# Editing an antibody Fv against tRNA 2-thiouridine synthesizing protein A

Target, from Pseudomonadota: MDPDLEVDALGLLCPLPVLRLRKRMQSLPKGARVDLLADDPAAHVDVPHFCAEAGHEFLGVEGHRFALRKG

Starting Fv: VH: EVQLLESGGGLVQPGGSLRLSCAVSGITFSEYDMNWVRQAPGKGLEWIGIIEASGNTHYATWAKGRFTISRDNSKNTVYLQMNSLRAEDTAVYYCARDNGPRIPLLGFGLWGQGTLVTVSS VL: DIQMTQSPSSVSASVGDRVTITCQSSPSDVDVTVSWYQQKPGKAPKLLIYETSNLQSGVPSRFSGSGSGTDFTLTISSLQPEDFATYYCGGTDLDRMITTFGGGTKVEIK

The predicted pose of the binder on its target:
Amino acid sequence: MDPDLEVDALGLLCPLPVLRLRKRMQSLPKGARVDLLADDPAAHVDVPHFCAEAGHEFLGVEGHRFALRKG
Amino acid sequence: EVQLLESGGGLVQPGGSLRLSCAVSGITFSEYDMNWVRQAPGKGLEWIGIIEASGNTHYATWAKGRFTISRDNSKNTVYLQMNSLRAEDTAVYYCARDNGPRIPLLGFGLWGQGTLVTVSS
Amino acid sequence: DIQMTQSPSSVSASVGDRVTITCQSSPSDVDVTVSWYQQKPGKAPKLLIYETSNLQSGVPSRFSGSGSGTDFTLTISSLQPEDFATYYCGGTDLDRMITTFGGGTKVEIK
């Protein structure tokens, strides 16, 4: 499913991918689909943690693409 | 109930060095990013730098080269090493914790009481 | 490092007034998020608003933050006696991981 927003954070290291994600999705309505592209290994920990803390639904990861839904 | 307590301030001569400590209560210290902020008497707030939970550091441009932030997670303590001190470094120095673990610089929700550093001949 | 231009430098207001404080970031091509702080004499700053618009736990709902791009505001909808203080914005450059404070706004009783 195509996302409402795709955030490109390839090449960035912790904590930059999540900081960019938070900023870029801030104006999106509840329910919006967002993909994050990140190749930092820490993103596998950081993205689910961000979703849990911020109340977003983490939908999974495939390769470098982290999928979530704004809560 | 996390508390931050700075210590190590005092009178130092120009050109001198001083190390400040910030003791942090609570068992989750190692997950949080920590900041140093200063305030000269009668002046505004000035951010010095951050040390991430990972140990990575970032500094204001004016602070690079003279100020170094480090942490010791086994002691729940963050440090500010200040070298080549000048009169304009006279300030109250605060440590401050970011609100969320591993999500730095979104807001400093916890602050210490501050420790005064006076640089004077 | 980014600059945060905060205005006004002071405001004289009465209890019940709506007070608006602004910060403008520069340069304009940097992703910036803002936090807002209250400081009373002899005390450490207290966080009011984080990440531009989120109210910090324990802070009264009369405080609100908004903004996008380079322009950010803190609003006190109905000023109370305990709100007389100095307010600071903290602007964060999300790419360089650097925070810069604005120059402050002193809110005084009229």

The site on the target was mostly helical. It comprised a nonpolar patch (Leu16, Val18, Leu19 and the loop residues Cys14 and Pro15), a largely basic stretch (Arg20, Arg22, Lys23, Arg24, Gln26), and Asp46, His49 and Glu53.

All structures and outcomes here were computed, and no affinity was measured. Residues are numbered sequentially along each chain, not by an antibody scheme. Each mutant was made from and compared with the reference, the best design up to that point.

## 1. Heavy-chain I103M

Ile103, in CDR-H3, packed against target Arg22. With methionine there, the Fv was expected to be a stronger binder and became the reference. Met103 only grazed Arg22, but heavy-chain Arg102 gained a salt bridge to target Glu53. An unbranched side chain may have let the loop settle differently.

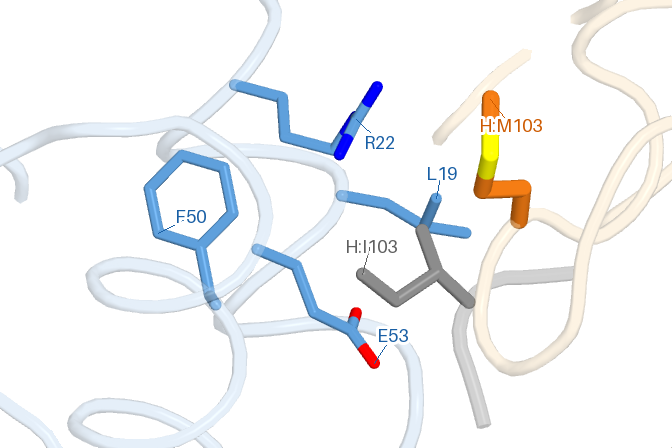
Heavy-chain I103M near target Leu19, Arg22, Phe50 and Glu53, with the old side chain gray, the new one orange and the target's residues blue. Here and below, any dashes link polar atoms that lie close in one sampled model; some don't hold up in repeat predictions, and the text doesn't count them.

## 2. Heavy-chain R102I

This edit replaced the CDR-H3 arginine that paired with target Glu53. A much weaker binder was expected. No reliable pose emerged, perhaps because isoleucine offers neither the reach nor the polar groups of arginine.

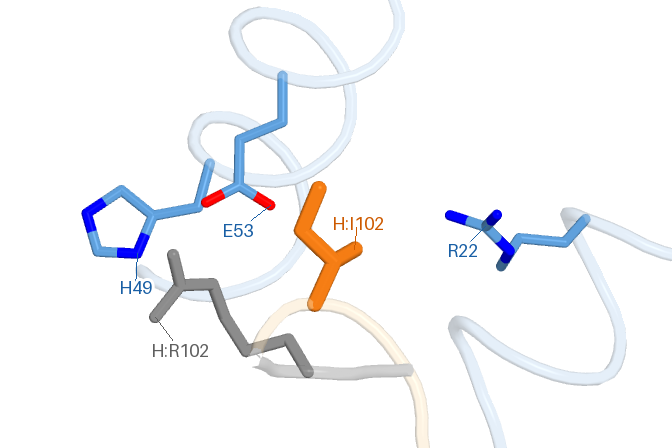
Heavy-chain R102I overlaid on the reference pose, with target Arg22, His49 and Glu53.

## 3. Light-chain D31Y and L94F

Asp31, in CDR-L1, formed a salt bridge with target Arg24, and both it and Leu94, in CDR-L3, lay against target Lys23. The double mutant was expected to bind far more weakly. Its placement was uncertain, and lost charge could not be separated from added aromatic bulk as the cause.

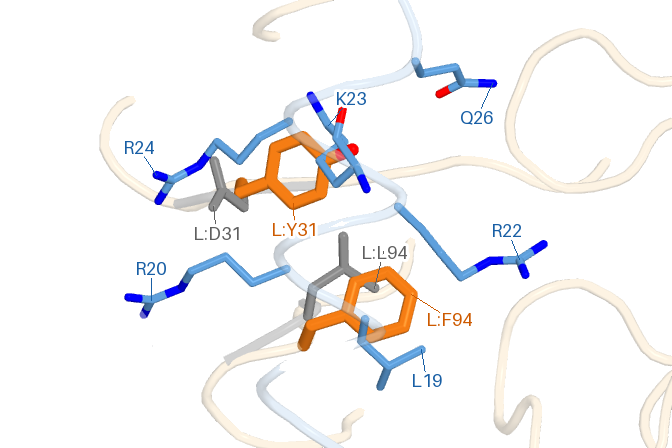
Light-chain D31Y and L94F overlaid on the reference pose, with target Leu19, Lys23 and Arg24.

## 4. Light-chain D31Q

Glutamine alone replaced the aspartate that met target Lys23 and Arg24. This mutant was expected to be a much weaker binder. It had no dependable pose, suggesting that a neutral amide could not stand in for a carboxylate beside two basic residues.

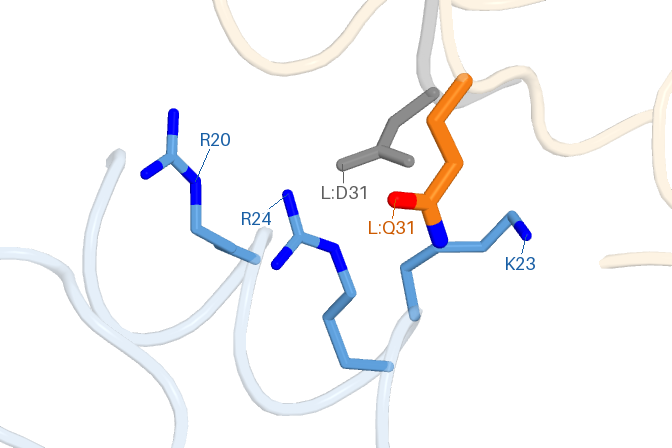
Light-chain D31Q overlaid on the reference pose, with target Arg20, Lys23 and Arg24.

## 5. Heavy-chain R102K

Lysine took the place of the arginine bridging to target Glu53. The prediction was for a far weaker binder. The complex could not be modelled with confidence although the charge was kept, so arginine's longer reach or its flat, hydrogen-bonding guanidinium group probably mattered.

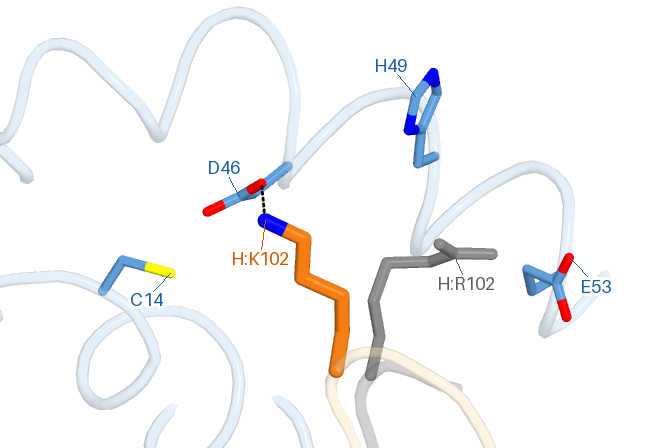
Heavy-chain R102K with target Cys14, Asp46, His49 and Glu53.

## 6. Light-chain D95K

Asp95, in CDR-L3, formed a salt bridge with target Arg20. Reversing its charge was expected to give a much weaker binder. Lys95 merely brushed target Leu16. Light-chain Met97 gained packing on target Leu19, but light-chain Asp31 lost its bridge to target Arg24. Repulsion from the basic stretch plausibly shifted the light chain.

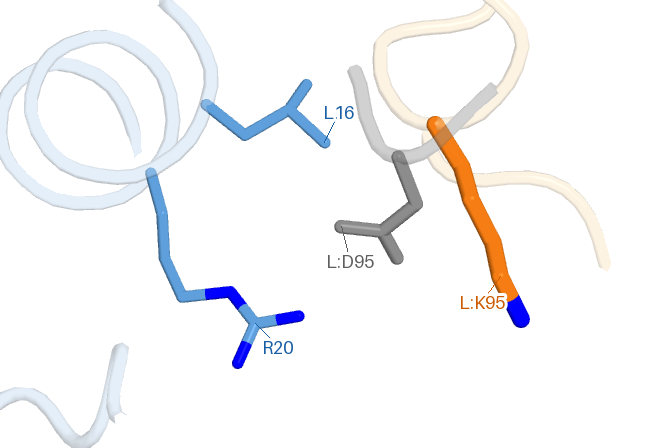
Light-chain D95K with target Leu16 and Arg20.

## 7. Light-chain V32Q

In the reference, Val32 of CDR-L1 made only slight contact with target Lys23. The glutamine mutant was expected to be a far weaker binder. No credible pose was found, and so small a contact did not explain the loss. Valine may have helped shape the loop.

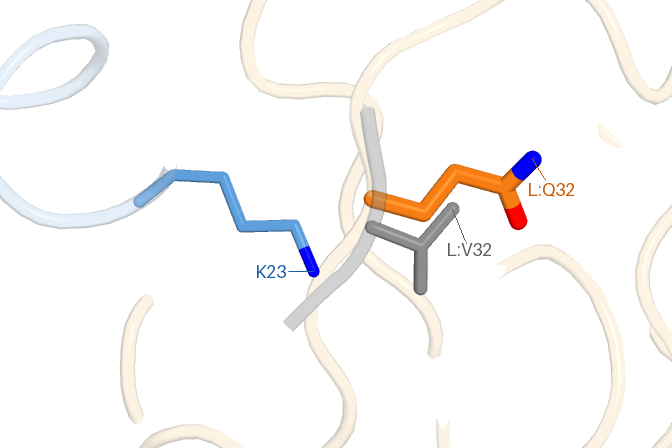
Light-chain V32Q with target Lys23.

## 8. Heavy-chain R102Y and light-chain D31E

Arg102 paired with target Glu53, while Asp31 touched target Lys23 and paired with Arg24. Together, the edits were expected to make a weaker binder. Tyr102 packed on target Asp46 and His49 and hydrogen-bonded to His49, but the Glu53 bridge was gone. Glu31 kept the Arg24 bridge and packed on both Lys23 and Arg24. This mutant alone could not apportion the loss.

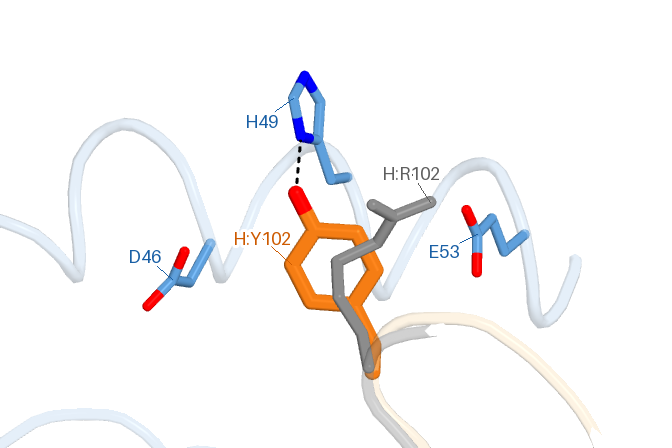
Heavy-chain R102Y with target Asp46, His49 and Glu53.

## 9. Heavy-chain L106N and light-chain L94Q

Leu106, in CDR-H3, rested on target Leu19 and Arg22, and Leu94 on target Lys23. With amides at both positions, a much weaker binder was expected. The pose was unreliable. Lost nonpolar packing was a likely cause, though either edit could have been responsible.

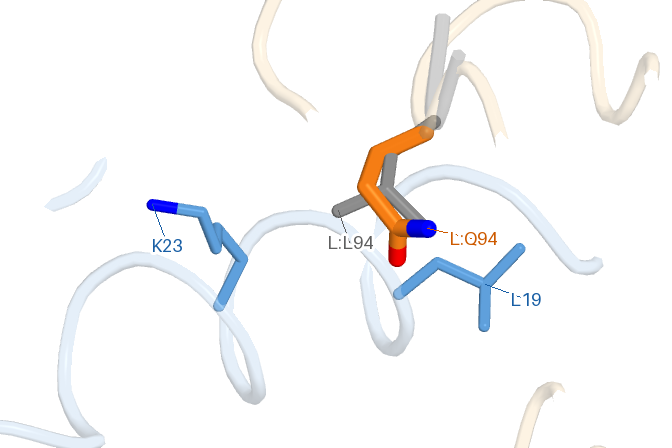
Light-chain L94Q overlaid on the reference pose, with target Leu19 and Lys23.

## 10. Heavy-chain L106I and light-chain D31Q

These edits altered the leucine on target Leu19 and Arg22 and the aspartate beside target Lys23 and Arg24. The Fv was expected to be a far weaker binder, and it could not be placed reliably. D31Q had done as much by itself, so this revealed little about Ile106.

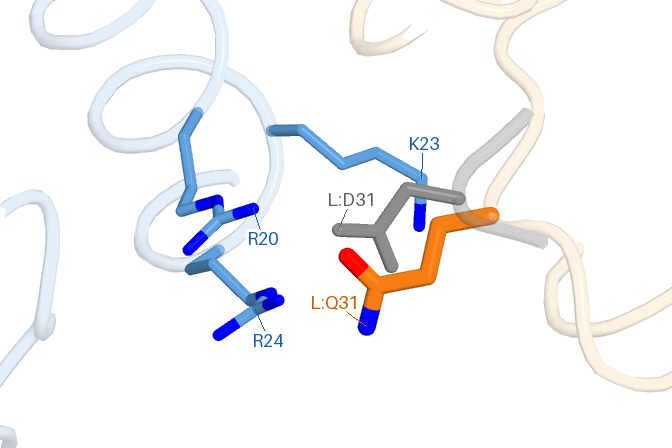
Light-chain D31Q overlaid on the reference pose, with target Arg20, Lys23 and Arg24.

## 11. Light-chain D31E

The aspartate paired with target Arg24 was lengthened by one methylene group. Expected to be a stronger binder, this mutant became the reference. Glu31 retained the salt bridge and the packing on target Lys23, and added packing on Arg24. Extra reach with the same charge appeared to suit this spot, which pointed to R102Y as the liability in mutant 8.

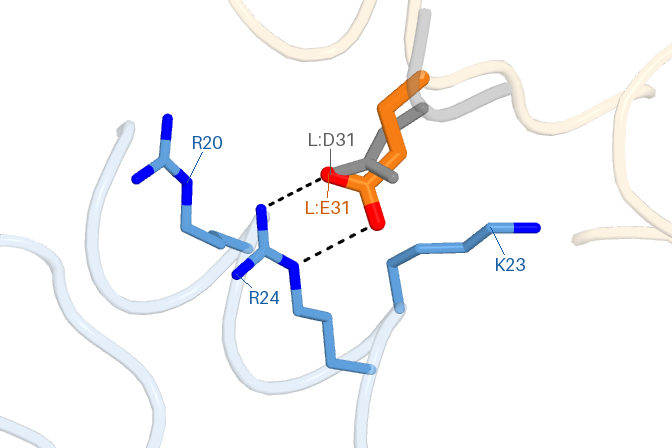
Light-chain D31E with target Arg20, Lys23 and Arg24.

## 12. Heavy-chain E52Q and A53V

In CDR-H2, Glu52 packed on target Pro15, while Ala53 had no consistent target contact. The mutant was expected to bind about as well as the reference and was not carried forward. Gln52 only skimmed Pro15, and Val53 made no lasting contact. Heavy-chain Met103 gained packing on target Pro15, Val18 and Asp46, while heavy-chain Leu106 left target Arg22 and light-chain Met97 left Pro15. Gains and losses may have cancelled.

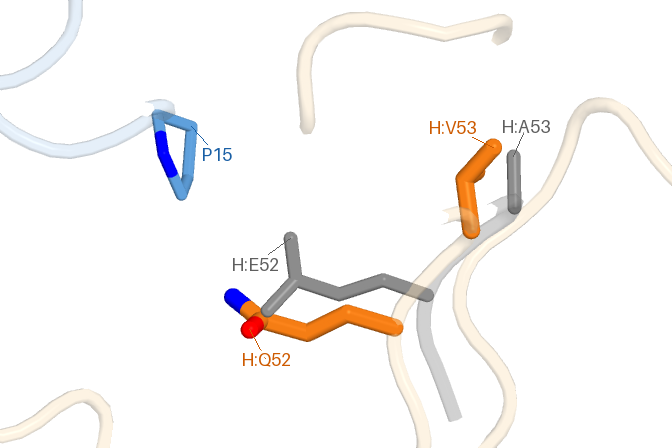
Heavy-chain E52Q and A53V with target Pro15.

## 13. Heavy-chain S54D

Ser54, in CDR-H2, made no persistent contact with the target. Aspartate there was expected to yield a much weaker binder. It made no such contact either, and heavy-chain Glu52 lost its packing on target Pro15. These contacts did not account for so large an effect.

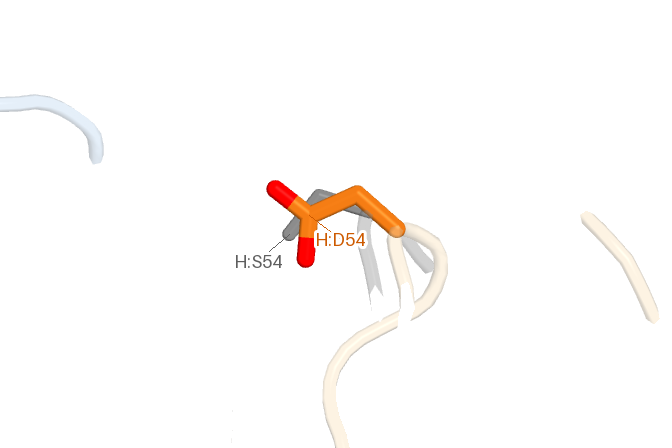
Heavy-chain S54D, with no target residue near enough to be drawn.

## 14. Heavy-chain L106I

The leucine packed on target Leu19 and Arg22 was exchanged for its isomer. A far weaker binder was the expected result. Ile106 hardly reached either residue, suggesting that branching close to the backbone spoiled the fit even though hydrophobicity was preserved.

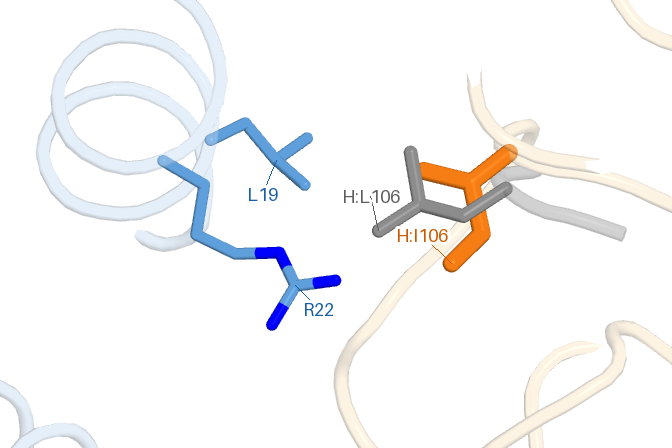
Heavy-chain L106I with target Leu19 and Arg22.

## 15. Heavy-chain S54D and light-chain D95M

Ser54 had no regular target partner, whereas Asp95 paired with target Arg20. This combination was expected to be a much weaker binder. No trustworthy pose was obtained. Methionine could not form the salt bridge, but S54D alone had been very costly, leaving the share of D95M unknown.

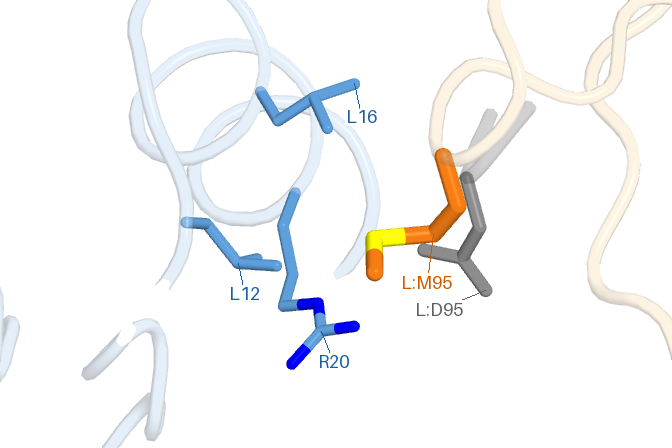
Light-chain D95M overlaid on the reference pose, with target Leu12, Leu16 and Arg20.

## 16. Heavy-chain L105K and light-chain S53Q

Leu105, in CDR-H3, lacked a stable target contact, and Ser53, in CDR-L2, lightly touched target Gln26. The mutant was expected to be a stronger binder and became the reference. Lys105 formed a salt bridge with target Glu53, while light-chain Gln53 remained marginal at Gln26. Heavy-chain Met103 gained packing on target Pro15, Val18 and Asp46. Heavy-chain Glu52 left Pro15, and heavy-chain Leu106 left target Arg22. The new charge pair was a plausible source of the gain, but neither edit was tested alone.

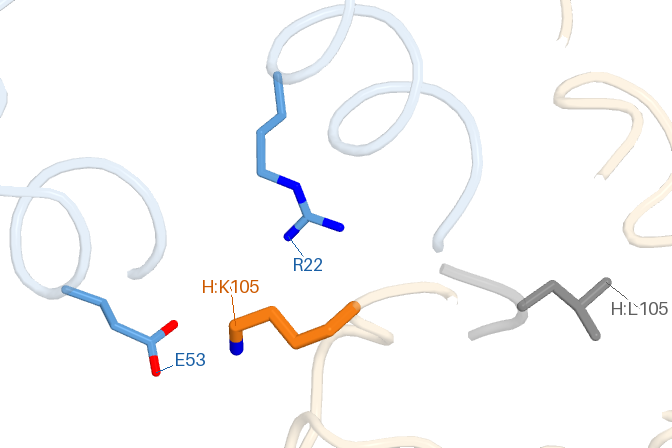
Heavy-chain L105K with target Arg22 and Glu53, the previous binder overlaid on the new pose.

## 17. Heavy-chain K105A

Alanine replaced the lysine paired with target Glu53. The expectation was a far weaker binder. Ala105 lost the bridge and only glanced off target Arg22. Because light-chain Gln53 was still present, this supported an important role for Lys105 in the reference.

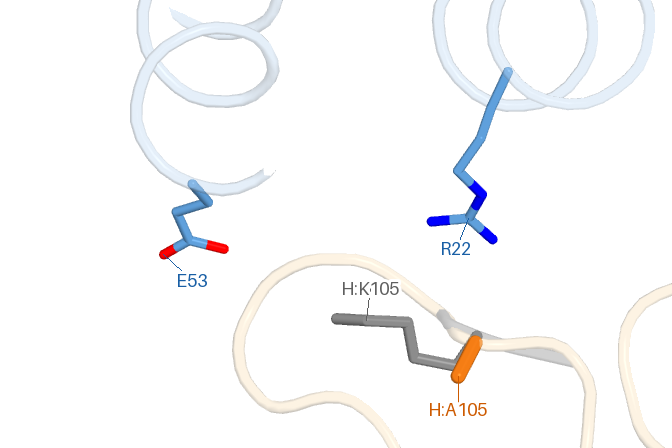
Heavy-chain K105A with target Arg22 and Glu53.

## 18. Light-chain E51Y

Glu51, in CDR-L2, packed on target Arg22, formed a salt bridge with it and made a backbone hydrogen bond with target Gln26. The tyrosine mutant was expected to be a much weaker binder. Its pose was unresolved, probably because a bulky neutral ring could not replace the charge pair.

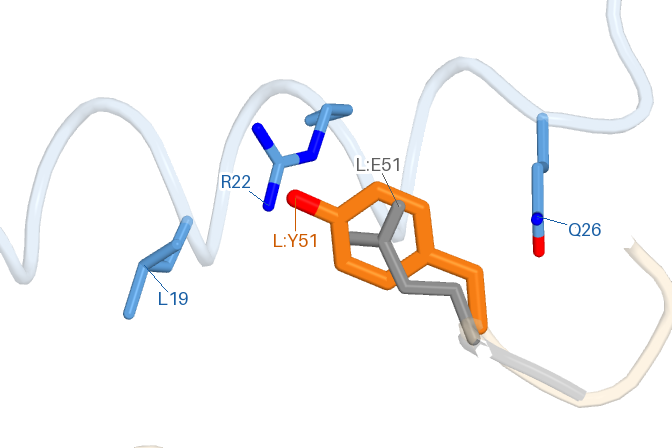
Light-chain E51Y overlaid on the reference pose, with target Leu19, Arg22 and Gln26.

## Final design and what the predictions favored

Mutant 16 was the best overall, carrying heavy-chain I103M and L105K and light-chain D31E and S53Q. It was expected to be a much stronger binder than the starting Fv, and its interface was modelled with confidence.

Final Fv: VH: EVQLLESGGGLVQPGGSLRLSCAVSGITFSEYDMNWVRQAPGKGLEWIGIIEASGNTHYATWAKGRFTISRDNSKNTVYLQMNSLRAEDTAVYYCARDNGPRMPKLGFGLWGQGTLVTVSS VL: DIQMTQSPSSVSASVGDRVTITCQSSPSDVEVTVSWYQQKPGKAPKLLIYETQNLQSGVPSRFSGSGSGTDFTLTISSLQPEDFATYYCGGTDLDRMITTFGGGTKVEIK

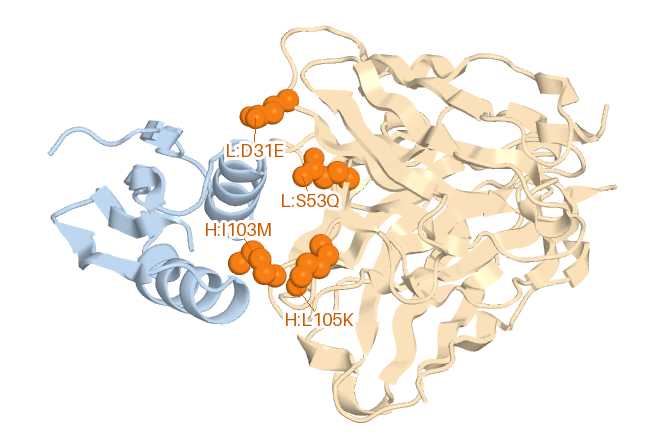
The final complex, with the target pale blue, the binder pale orange and the side chains that differ from the start as orange spheres.

Along the target's basic stretch, the predictions favored light-chain carboxylates: Glu31 against Lys23 and Arg24, Glu51 against Arg22, and Asp95 against Arg20. On the acidic side they favored basic heavy-chain residues. Lys105 paired with target Glu53, and Arg102, which had earlier held that bridge, ended up packed against and hydrogen-bonded to target His49.

The target's nonpolar patch was best served by well-fitted hydrophobic side chains. Heavy-chain Met103, Pro104 and Leu106 covered its Pro15, Val18 and Leu19, and light-chain Met97 covered its Pro15 and Leu16. Light-chain Leu94 lay against target Lys23.

The predictions disfavored neutralizing or reversing the interface charges, as well as the seemingly conservative heavy-chain edits R102K and L106I. They also argued against heavy-chain S54D and light-chain V32Q, although those positions had little or no contact with the target.